Nanobody design against ribosome-binding factor A

The target is ribosome-binding factor A from Gammaproteobacteria.

Target sequence: MPKEYARSERVAQMIIRHLAVILRNDVKDPRVSSLTVTDVEVTKDLRQAKVFVTTLSDDQVDIADTMEAVDKANGFLRRALAAVIDMRHCPSLIFSYDNSISEGARMSALIDKALNKRD

Starting nanobody, numbered sequentially along the chain: QVQLVESGGGLVQAGGSLRLSCAASGRTLSIDYMAWFRQAPGKEREFVAAVGWRGNTFYADSVKGRFTISRDNAKNTVFLQMNSLKPEDTAVYYCAAMLVDYGRPGLELTVYWGQGTQVTVSS

In silico complex, binder last:
């Protein structure tokens, strides 16, 4: 029997699975096609999805270049997702890089940057 | 691009509690972290707490165990529950929205700041 599943969580899992296939099969840019989707969080109104991605195979990947490429591919990825997802309105996608192993060290650096930008 | 509205500050006796709120509008889905900073008179602004989109939290050592940060992504609101308040917690508290940009040459940051809310803890 279904548990107390939020519809947004079911949509998130559907997006994870379909985007993984789209990235592997439908994307020509190797910077984008080599990404792994690690998590998706969908808003309660189902209109927006935050998609977390990482590169698991190579520490030498230029993260900035990769994320620029995925942002340029956003429209294509959303359209491809819309074609296979069973929804009236496919959520818009926001991509974010997932570096959870080093997040604590990154937070310290981000705090320092924020304090330098207050004026 | 992001607007922040803070509330909940005030005067409280030592040992008391306050709850700060900060509502974000605009490009809210692009916000990676919501944070609280504070600045006491004559001192540098300092970090208090941050929370990521997925609920992961970070605290300054001086507030661990007393303050709790939380985030409601549906309402684009961050909260700071402040318990066991001390006079040294007296400061203007600033909400911050932190947008991480992976541009060159690396981890870039755009920060939007609130106007601040005064917290005064009397002994």
């Amino acid at each position: 029997m279904p548990k107390e599943y939020a519809r947004s969580e079911r949509v998130a899992q559907m997006i994870i699975r379909h985007l993984a296939v789209i990235l592997r099969n439908d994307v020509k840019d190797p910077r984008v096609s080599s990404l792994t989707v690690t998590d998706v969080e969908v808003t309660k109104d189902l209109r927006q999805a935050k998609v977390f991605v990482t590169t698991l195979s190579d520490d030498q990947v230029d993260i900035a270049d990769t994320m620029e490429a995925v942002d340029k591919a956003n429209g294509f990825l959303r359209r491809a997702l819309a074609a296979v997802i069973d929804m009236r309105h496919c959520p818009s996608l926001i991509f974010s890089y997932d570096n959870s192993i080093s997040e604590g060290a990154r937070m310290s650096a981000l705090i320092d940057k924020a304090l330098n930008k207050r004026d | 691009q992001v607007q922040l509205v803070e509330s909940g500050g005030g005067l409280v006796q030592a040992g008391g509690s306050l709850r700060l709120s900060c509502a974000a509008s605009g490009r809210t889905l692009s916000i990676d972290y919501m944070a609280w900073f504070r600045q006491a008179p004559g001192k540098e602004r300092e970090f208090v707490a941050a929370v990521g989109w997925r609920g992961n939290t970070f605290y300054a050592d001086s507030v661990k165990g007393r303050f709790t940060i939380s985030r409601d992504n549906a309402k684009n609101t961050v909260f700071l529950q402040m318990n066991s308040l001390k006079p040294e917690d007296t400061a203007v508290y600033y909400c911050a929205a932190m947008l991480v940009d992976y541009g060159r040459p690396g981890l870039e940051l755009t920060v939007y700041w609130g106007q601040g809310t005064q917290v005064t803890v009397s002994s």

Everything said here about structures and binding comes from computed predictions, not from measurement.

Step 1. Y33D+Y102P replaces tyrosines in the binder's CDR1 and CDR3. The template, meaning the best design so far, is the starting nanobody, whose placement on the target is too uncertain to assign contacts. Carrying these mutations, the binder forms a predicted interaction that roughly matches the template's. It has no dependable placement either, and the template stays.

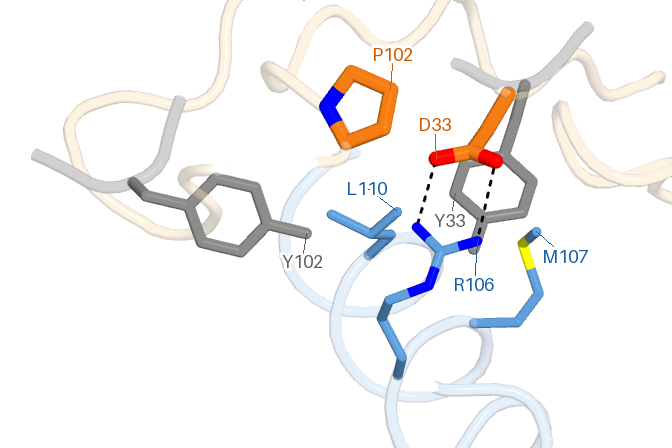
Y33D+Y102P near target R106, M107 and L110, with the old binder laid onto the new pose; old side chains are gray, new ones orange and target residues blue. Throughout, dashed lines are the polar contacts of just the one model drawn; the text goes by what most predictions agree on, which may be fewer bonds.

Step 2. L29Q+R54N+L109Y changes a residue in each CDR, none with a known partner. Were the binder to take on these mutations, the predicted result would be essentially no change in binding. The model still cannot place it reliably, and they are dropped.

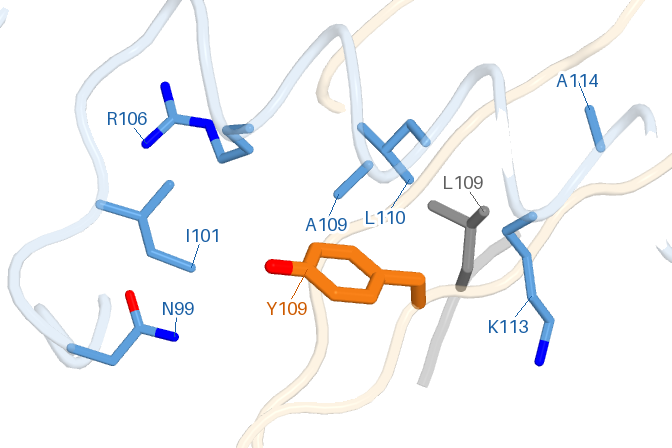
L109Y near target R106, L110, K113 and A114.

Step 3. N56V+F58M+L107P alters CDR2 and CDR3, again at residues without assignable contacts. In the model, it seems to leave affinity about where it was. No clear binding mode emerges, so the template stays.

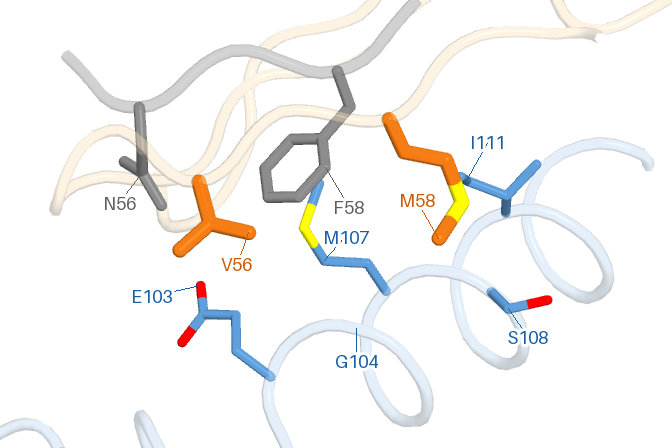
F58M+N56V near target E103, M107 and I111.

Step 4. L29F+Y102I puts an aromatic ring into CDR1 and takes one out of CDR3; neither old residue has an established partner. One would expect this variant to bind about as well as the template. Its position on the target remains unresolved, and it is set aside.

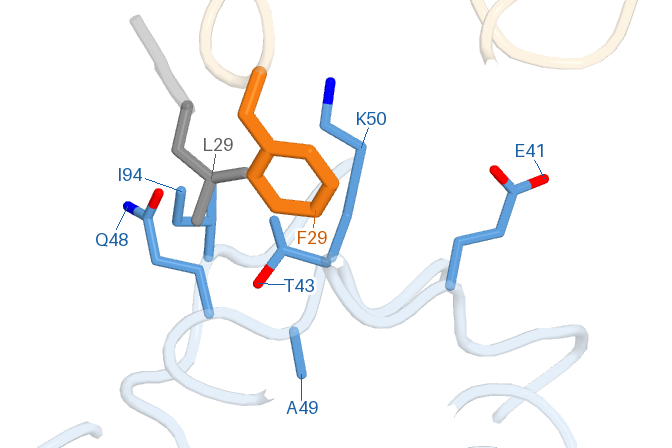
L29F near target T43, Q48, K50 and I94.

Step 5. L29F+L107E+E108D pairs the CDR1 phenylalanine with mutations in CDR3, all at sites still lacking defined contacts. The variant is predicted to gain affinity and becomes the template. The binder now has a definite placement. Its F29 lies against T43, Q48, A49, K50 and I94 on and beside the target's sheet, with a backbone hydrogen bond to K50. Binder E107 forms a salt bridge with target R106 and a backbone hydrogen bond to K113, while binder D108 pairs with target K117. A ring on the sheet and acids facing basic residues plausibly cooperate, since L29F did not suffice alongside Y102I.

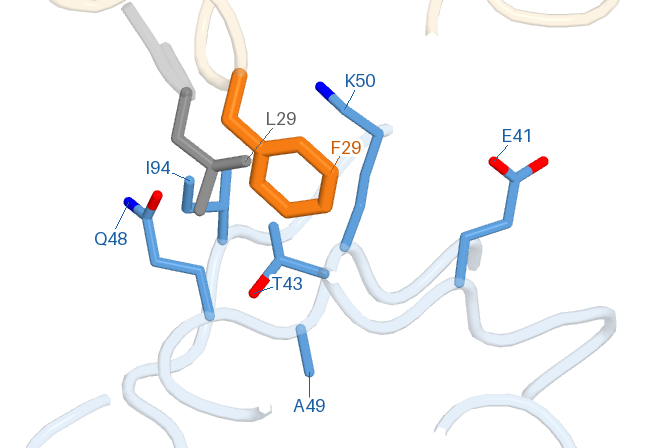
L29F beside target T43, Q48, A49, K50 and I94.

Step 6. S30Q+G103Y+G106T enlarges small binder residues. S30 in CDR1 grazes target K50 and I94; in CDR3, G103 has no lasting partner and G106 brushes target A64. The computed outcome is a strongly destabilized complex, and the template stays. The binder loses its defined placement, which such faint original contacts do not explain.

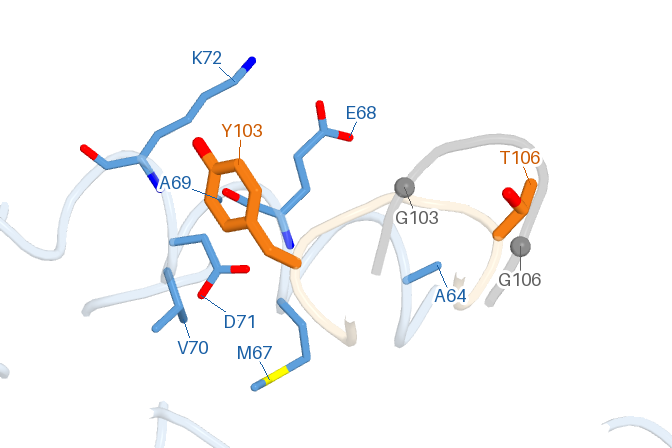
G103Y+G106T near target A64, M67, E68 and D71, with the variant laid onto the template's pose.

Step 7. N56R+P105K adds positive charge to the binder. N56 in CDR2 hydrogen-bonds to target E103, while P105 in CDR3 makes no steady contact. With both mutations, the modelled interaction is about as strong as the template's, and they are not kept. R56 rests against target E103, forms a salt bridge with it and hydrogen-bonds to the backbone of S100; K105 finds no partner. An exposed salt bridge may barely repay the cost of displacing water.

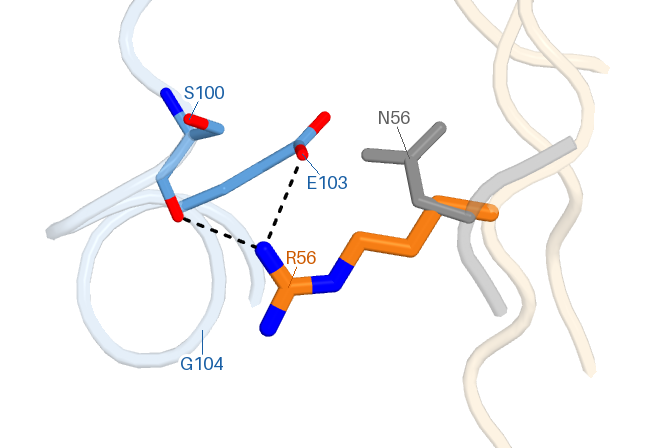
N56R near target S100, E103 and G104.

Step 8. R54Y+V100I+Y102F alters CDR2 and CDR3. Binder R54 lies on target D39 and F52 and forms salt bridges with D39 and D98. Binder V100 touches target L110, and Y102 meets M67 and hydrogen-bonds to R106. Were the binder to adopt this set, the predicted result would be a large loss of binding, so it is dropped. No reliable pose remains. Removing the charge that faces the target's aspartates is a plausible cause, though it is not tested alone.

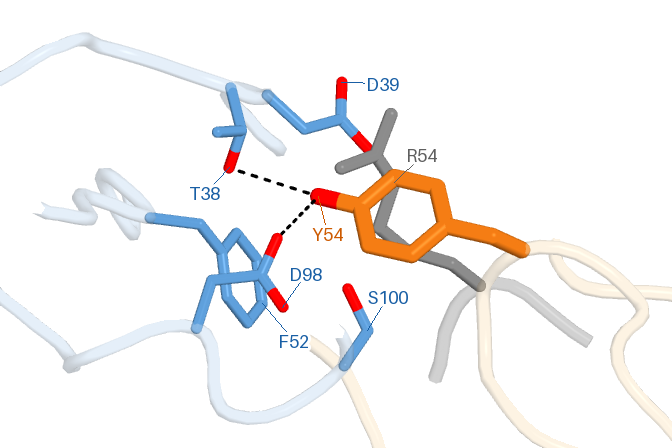
R54Y near target D39, F52 and D98.

Step 9. S30Q+D101Y replaces the CDR1 serine that grazes target K50 and I94, and a CDR3 aspartate without a steady partner. The pair seems to enhance predicted affinity and joins the template. Binder Q30 rests on target I94, Y101 just reaches K117, and Y102 gains contact with E68. Meanwhile binder Y33 leaves target L110, and E107 loses its backbone bond to K113. The longer glutamine may cover the sheet better, but the gain could also come from CDR3 settling differently.

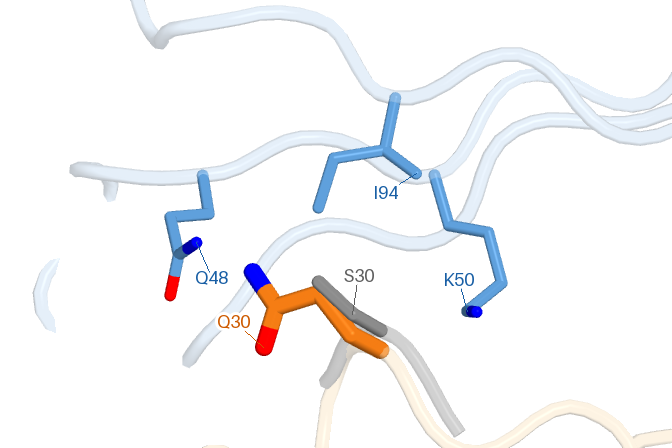
S30Q near target Q48, K50 and I94.

Step 10. W53Y+V100I+Y102W changes the size of several contact residues. Binder W53 in CDR2 covers target E41, K50 and F52 and hydrogen-bonds to E41. V100 touches target L110, and Y102 lies along A64, M67 and E68 while bonding to R106. One would expect this variant to bind far more weakly, and the template stays. Its placement becomes uncertain. Tyrosine may fail to reproduce the tryptophan's fit on the sheet, or the bulkier CDR3 residues may crowd the helices.

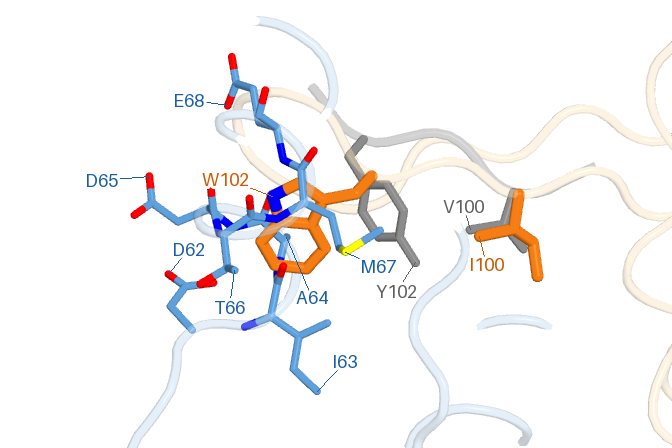
Y102W+V100I near target A64, M67 and E68, with the variant laid onto the template's pose.

Step 11. Y33F+Y101W+L109F keeps or introduces aromatic rings. Binder Y33 contacts target M107, and Y101 skims K117. L109 in CDR3 nestles against target L110, K113 and A114, with a backbone hydrogen bond to K117. The variant is predicted to lose much of its affinity and is discarded. The model no longer places it reliably. A rigid ring may suit the target's C-terminal helix less well than leucine does, although the other mutations could be responsible.

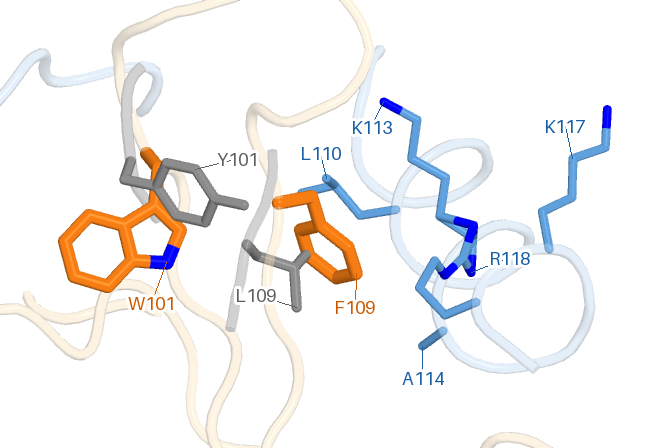
L109F+Y101W near target L110, K113, A114 and K117.

Step 12. F29K+R54N+G103P replaces the binder's ring beside target K50 and I94, its arginine paired with D39 and D98, and a glycine that brushes E68. The predicted outcome is a greatly destabilized complex, leaving the template in place. No clear pose survives. Lysine would bring positive charge next to target K50, and asparagine cannot form salt bridges, so both holds on the sheet probably suffer.

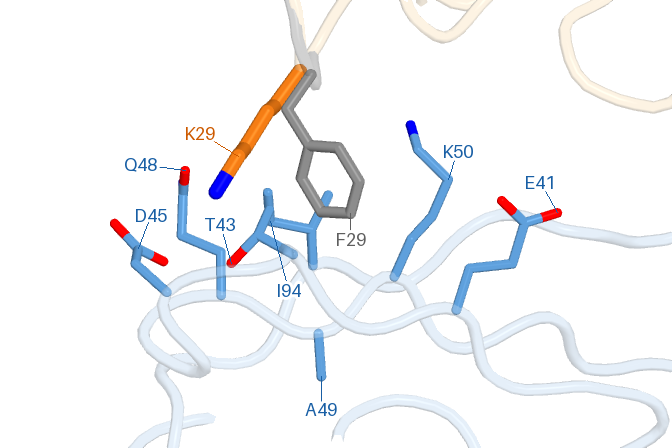
F29K near target T43, Q48, K50 and I94, with the variant laid onto the template's pose.

Step 13. Q30F+M98F+Y101N acts on binder Q30, which rests on target I94; M98, which contacts M107 and L110 from CDR3; and Y101, which skims K117. Carrying these mutations, the binder forms a much weaker predicted interaction, and they are dropped. Yet F30 adds contact with target Q48, F98 adds A114, and binder Y33 and A50 gain helix contacts. N101 has no partner, binder Y102 leaves target A64 and E68, and E107 leaves L110. The added contacts may come at the expense of CDR3's fit.

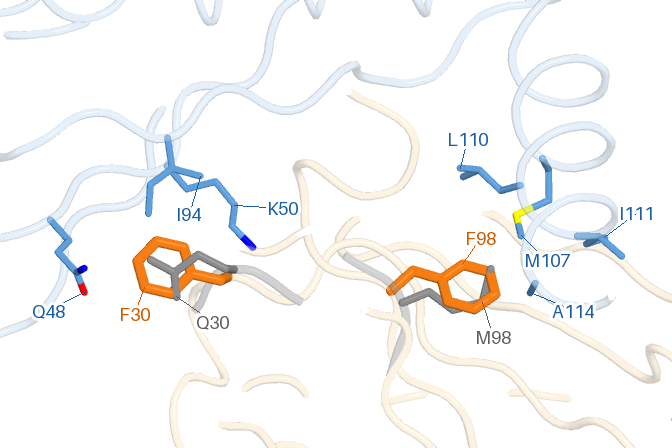
M98F+Q30F near target Q48, I94, M107, L110 and A114.

Step 14. G103T+E107D+L109Q lies wholly in CDR3. Binder G103 brushes target E68, E107 touches L110 and forms a salt bridge with R106, and L109 sits against L110, K113 and A114. Were the binder to take these on, the computed result would be a severe loss of binding, so the template stays. T103 grazes target D71 and F95, but D107 and Q109 hold nothing steadily, and binder D108 loses its salt bridge to K117. A shorter acid and a polar replacement for leucine probably release the helix, despite new contacts such as binder D32 pairing with target K50.

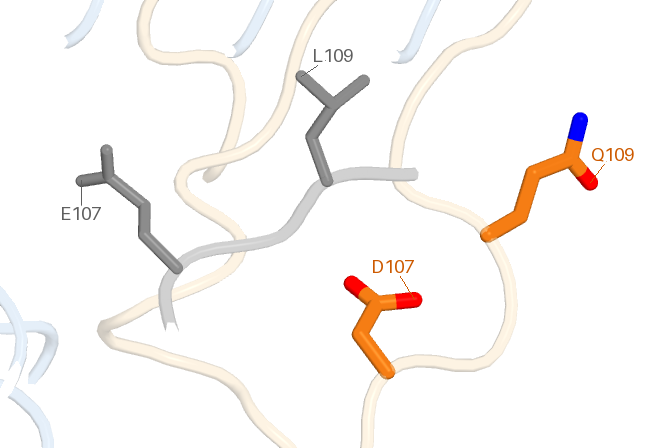
L109Q+E107D, with the old binder laid onto the new pose and no target residue near enough to draw.

Step 15. D32E+Y102T+V111A changes binder D32 in CDR1, which grazes target K50 and S96; Y102, which spans A64, M67 and E68 and bonds to R106; and V111 in CDR3, which touches A114 and K117. The set seems to diminish predicted affinity sharply and is not kept. E32 hydrogen-bonds to target S96, but T102 has no lasting contact, A111 keeps only A114, and binder E107 parts from R106 and L110. The smaller side chains likely leave CDR3 poorly seated.

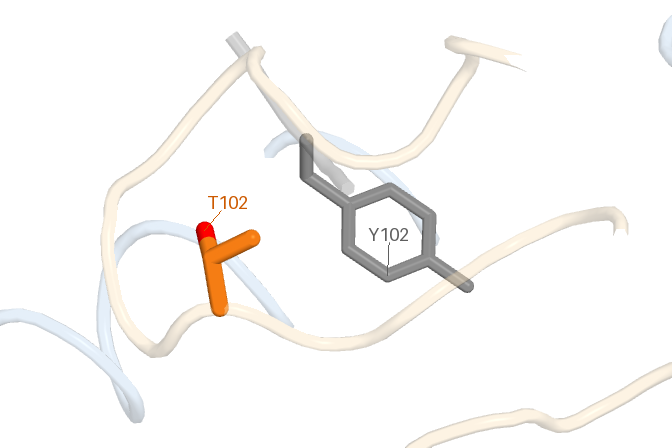
Y102T, with the old binder laid onto the new pose and no target residue near enough to draw.

Step 16. A50K+E107D+L109V enlarges a CDR2 alanine that brushes target M107, and shortens the binder's glutamate at target R106 and its leucine at L110, K113 and A114. One would expect far weaker binding from this variant, and the template stays. There is no dependable pose. As in step 14, altering binder positions 107 and 109 may loosen the helix contact, though a lysine beside the nonpolar M107 could also be costly.

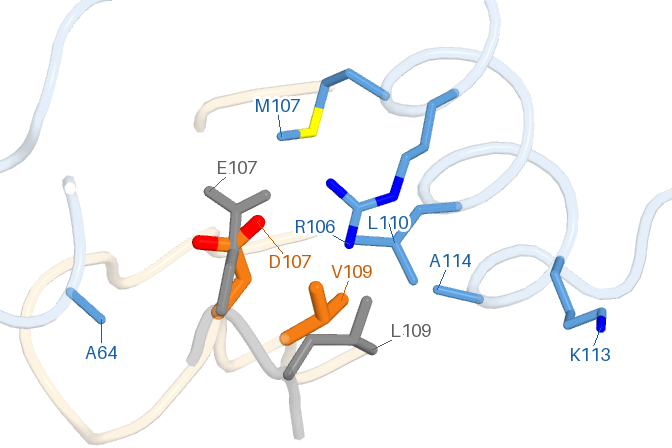
L109V+E107D near target R106, L110, K113 and A114.

Step 17. G103Y+P105K+G106T reworks the middle of CDR3, where G103 and G106 only brush target E68 and A64 and P105 has no steady partner. The variant is predicted to gain a great deal of affinity and becomes the template. Binder K105 lies against target D65, and both it and binder R104 make backbone hydrogen bonds to E68. Y103 and T106 touch the target only lightly. Some contacts go, including binder Y102's bond to R106 and V100's contact with L110. The loop probably reshapes to suit this acidic helix. Context matters, since these same mutations appeared in other combinations in steps 6 and 7 without benefit.

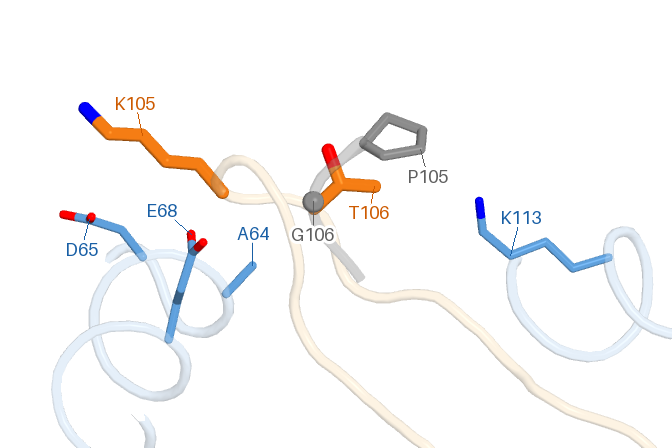
P105K+G106T near target A64, D65, E68 and K113, with the old binder laid onto the new pose.

Step 18. R54T+Y102R+Y103F replaces the binder's arginine at target D39, F52 and D98, its tyrosine along A64, M67 and E68, and the tyrosine that grazes E68. The modelled outcome is a heavily destabilized complex, and the template stays. The placement is again uncertain. Loss of the salt bridges, of the ring against the helix, or of both is the likely reason.

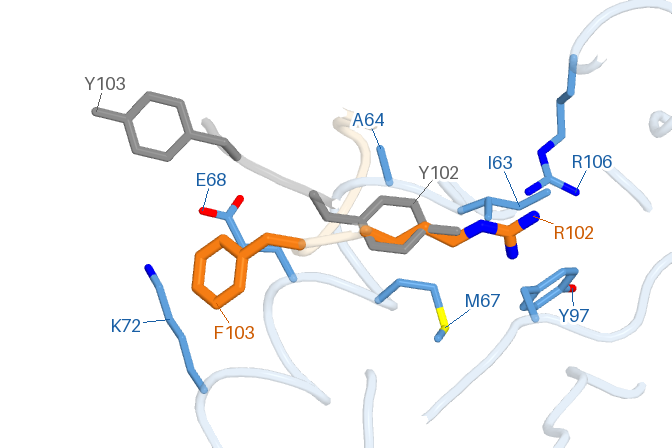
Y102R+Y103F near target A64, M67 and E68, with the variant laid onto the template's pose.

The best design is the template from step 17, carrying L29F+S30Q+D101Y+G103Y+P105K+G106T+L107E+E108D. It has a confidently modelled interface and is predicted to bind far better than the start.

Final sequence: QVQLVESGGGLVQAGGSLRLSCAASGRTFQIDYMAWFRQAPGKEREFVAAVGWRGNTFYADSVKGRFTISRDNAKNTVFLQMNSLKPEDTAVYYCAAMLVYYYRKTEDLTVYWGQGTQVTVSS

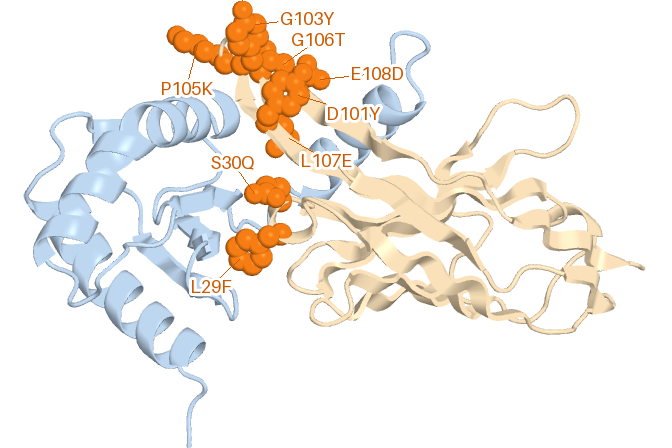
The final complex, with the target pale blue, the binder pale orange and side chains that differ from the start as orange spheres.

The predictions favor a binder that holds the target's sheet and helices together. On the sheet, they favor an aromatic ring at binder position 29 against target K50 and I94, with Q30 beside it and D32 bonding to target S96. Binder W53 covers target E41, K50 and F52, while R54 supplies positive charge for D39 and D98.

Along the target's C-terminal helix, the favored binder side chains are largely nonpolar: Y33 and F58 at M107, M98 and L109 at L110, V111 at A114, and framework F37 and F47 at I111. Acids complement the basic residues, with binder E107 at target R106 and D108 now at K113. On the target helix bearing A64 to E68, the models favor binder Y102 for packing, K105 beside D65, and backbone hydrogen bonds to E68.

The predictions argue against removing the charge at binder position 54, putting lysine at 29, shortening E107, or replacing Y102 or L109, even conservatively. These mutations were always made with others, so their individual costs remain uncertain. Extra contacts did not improve predicted binding when they came with a loosening of CDR3's hold on the helices.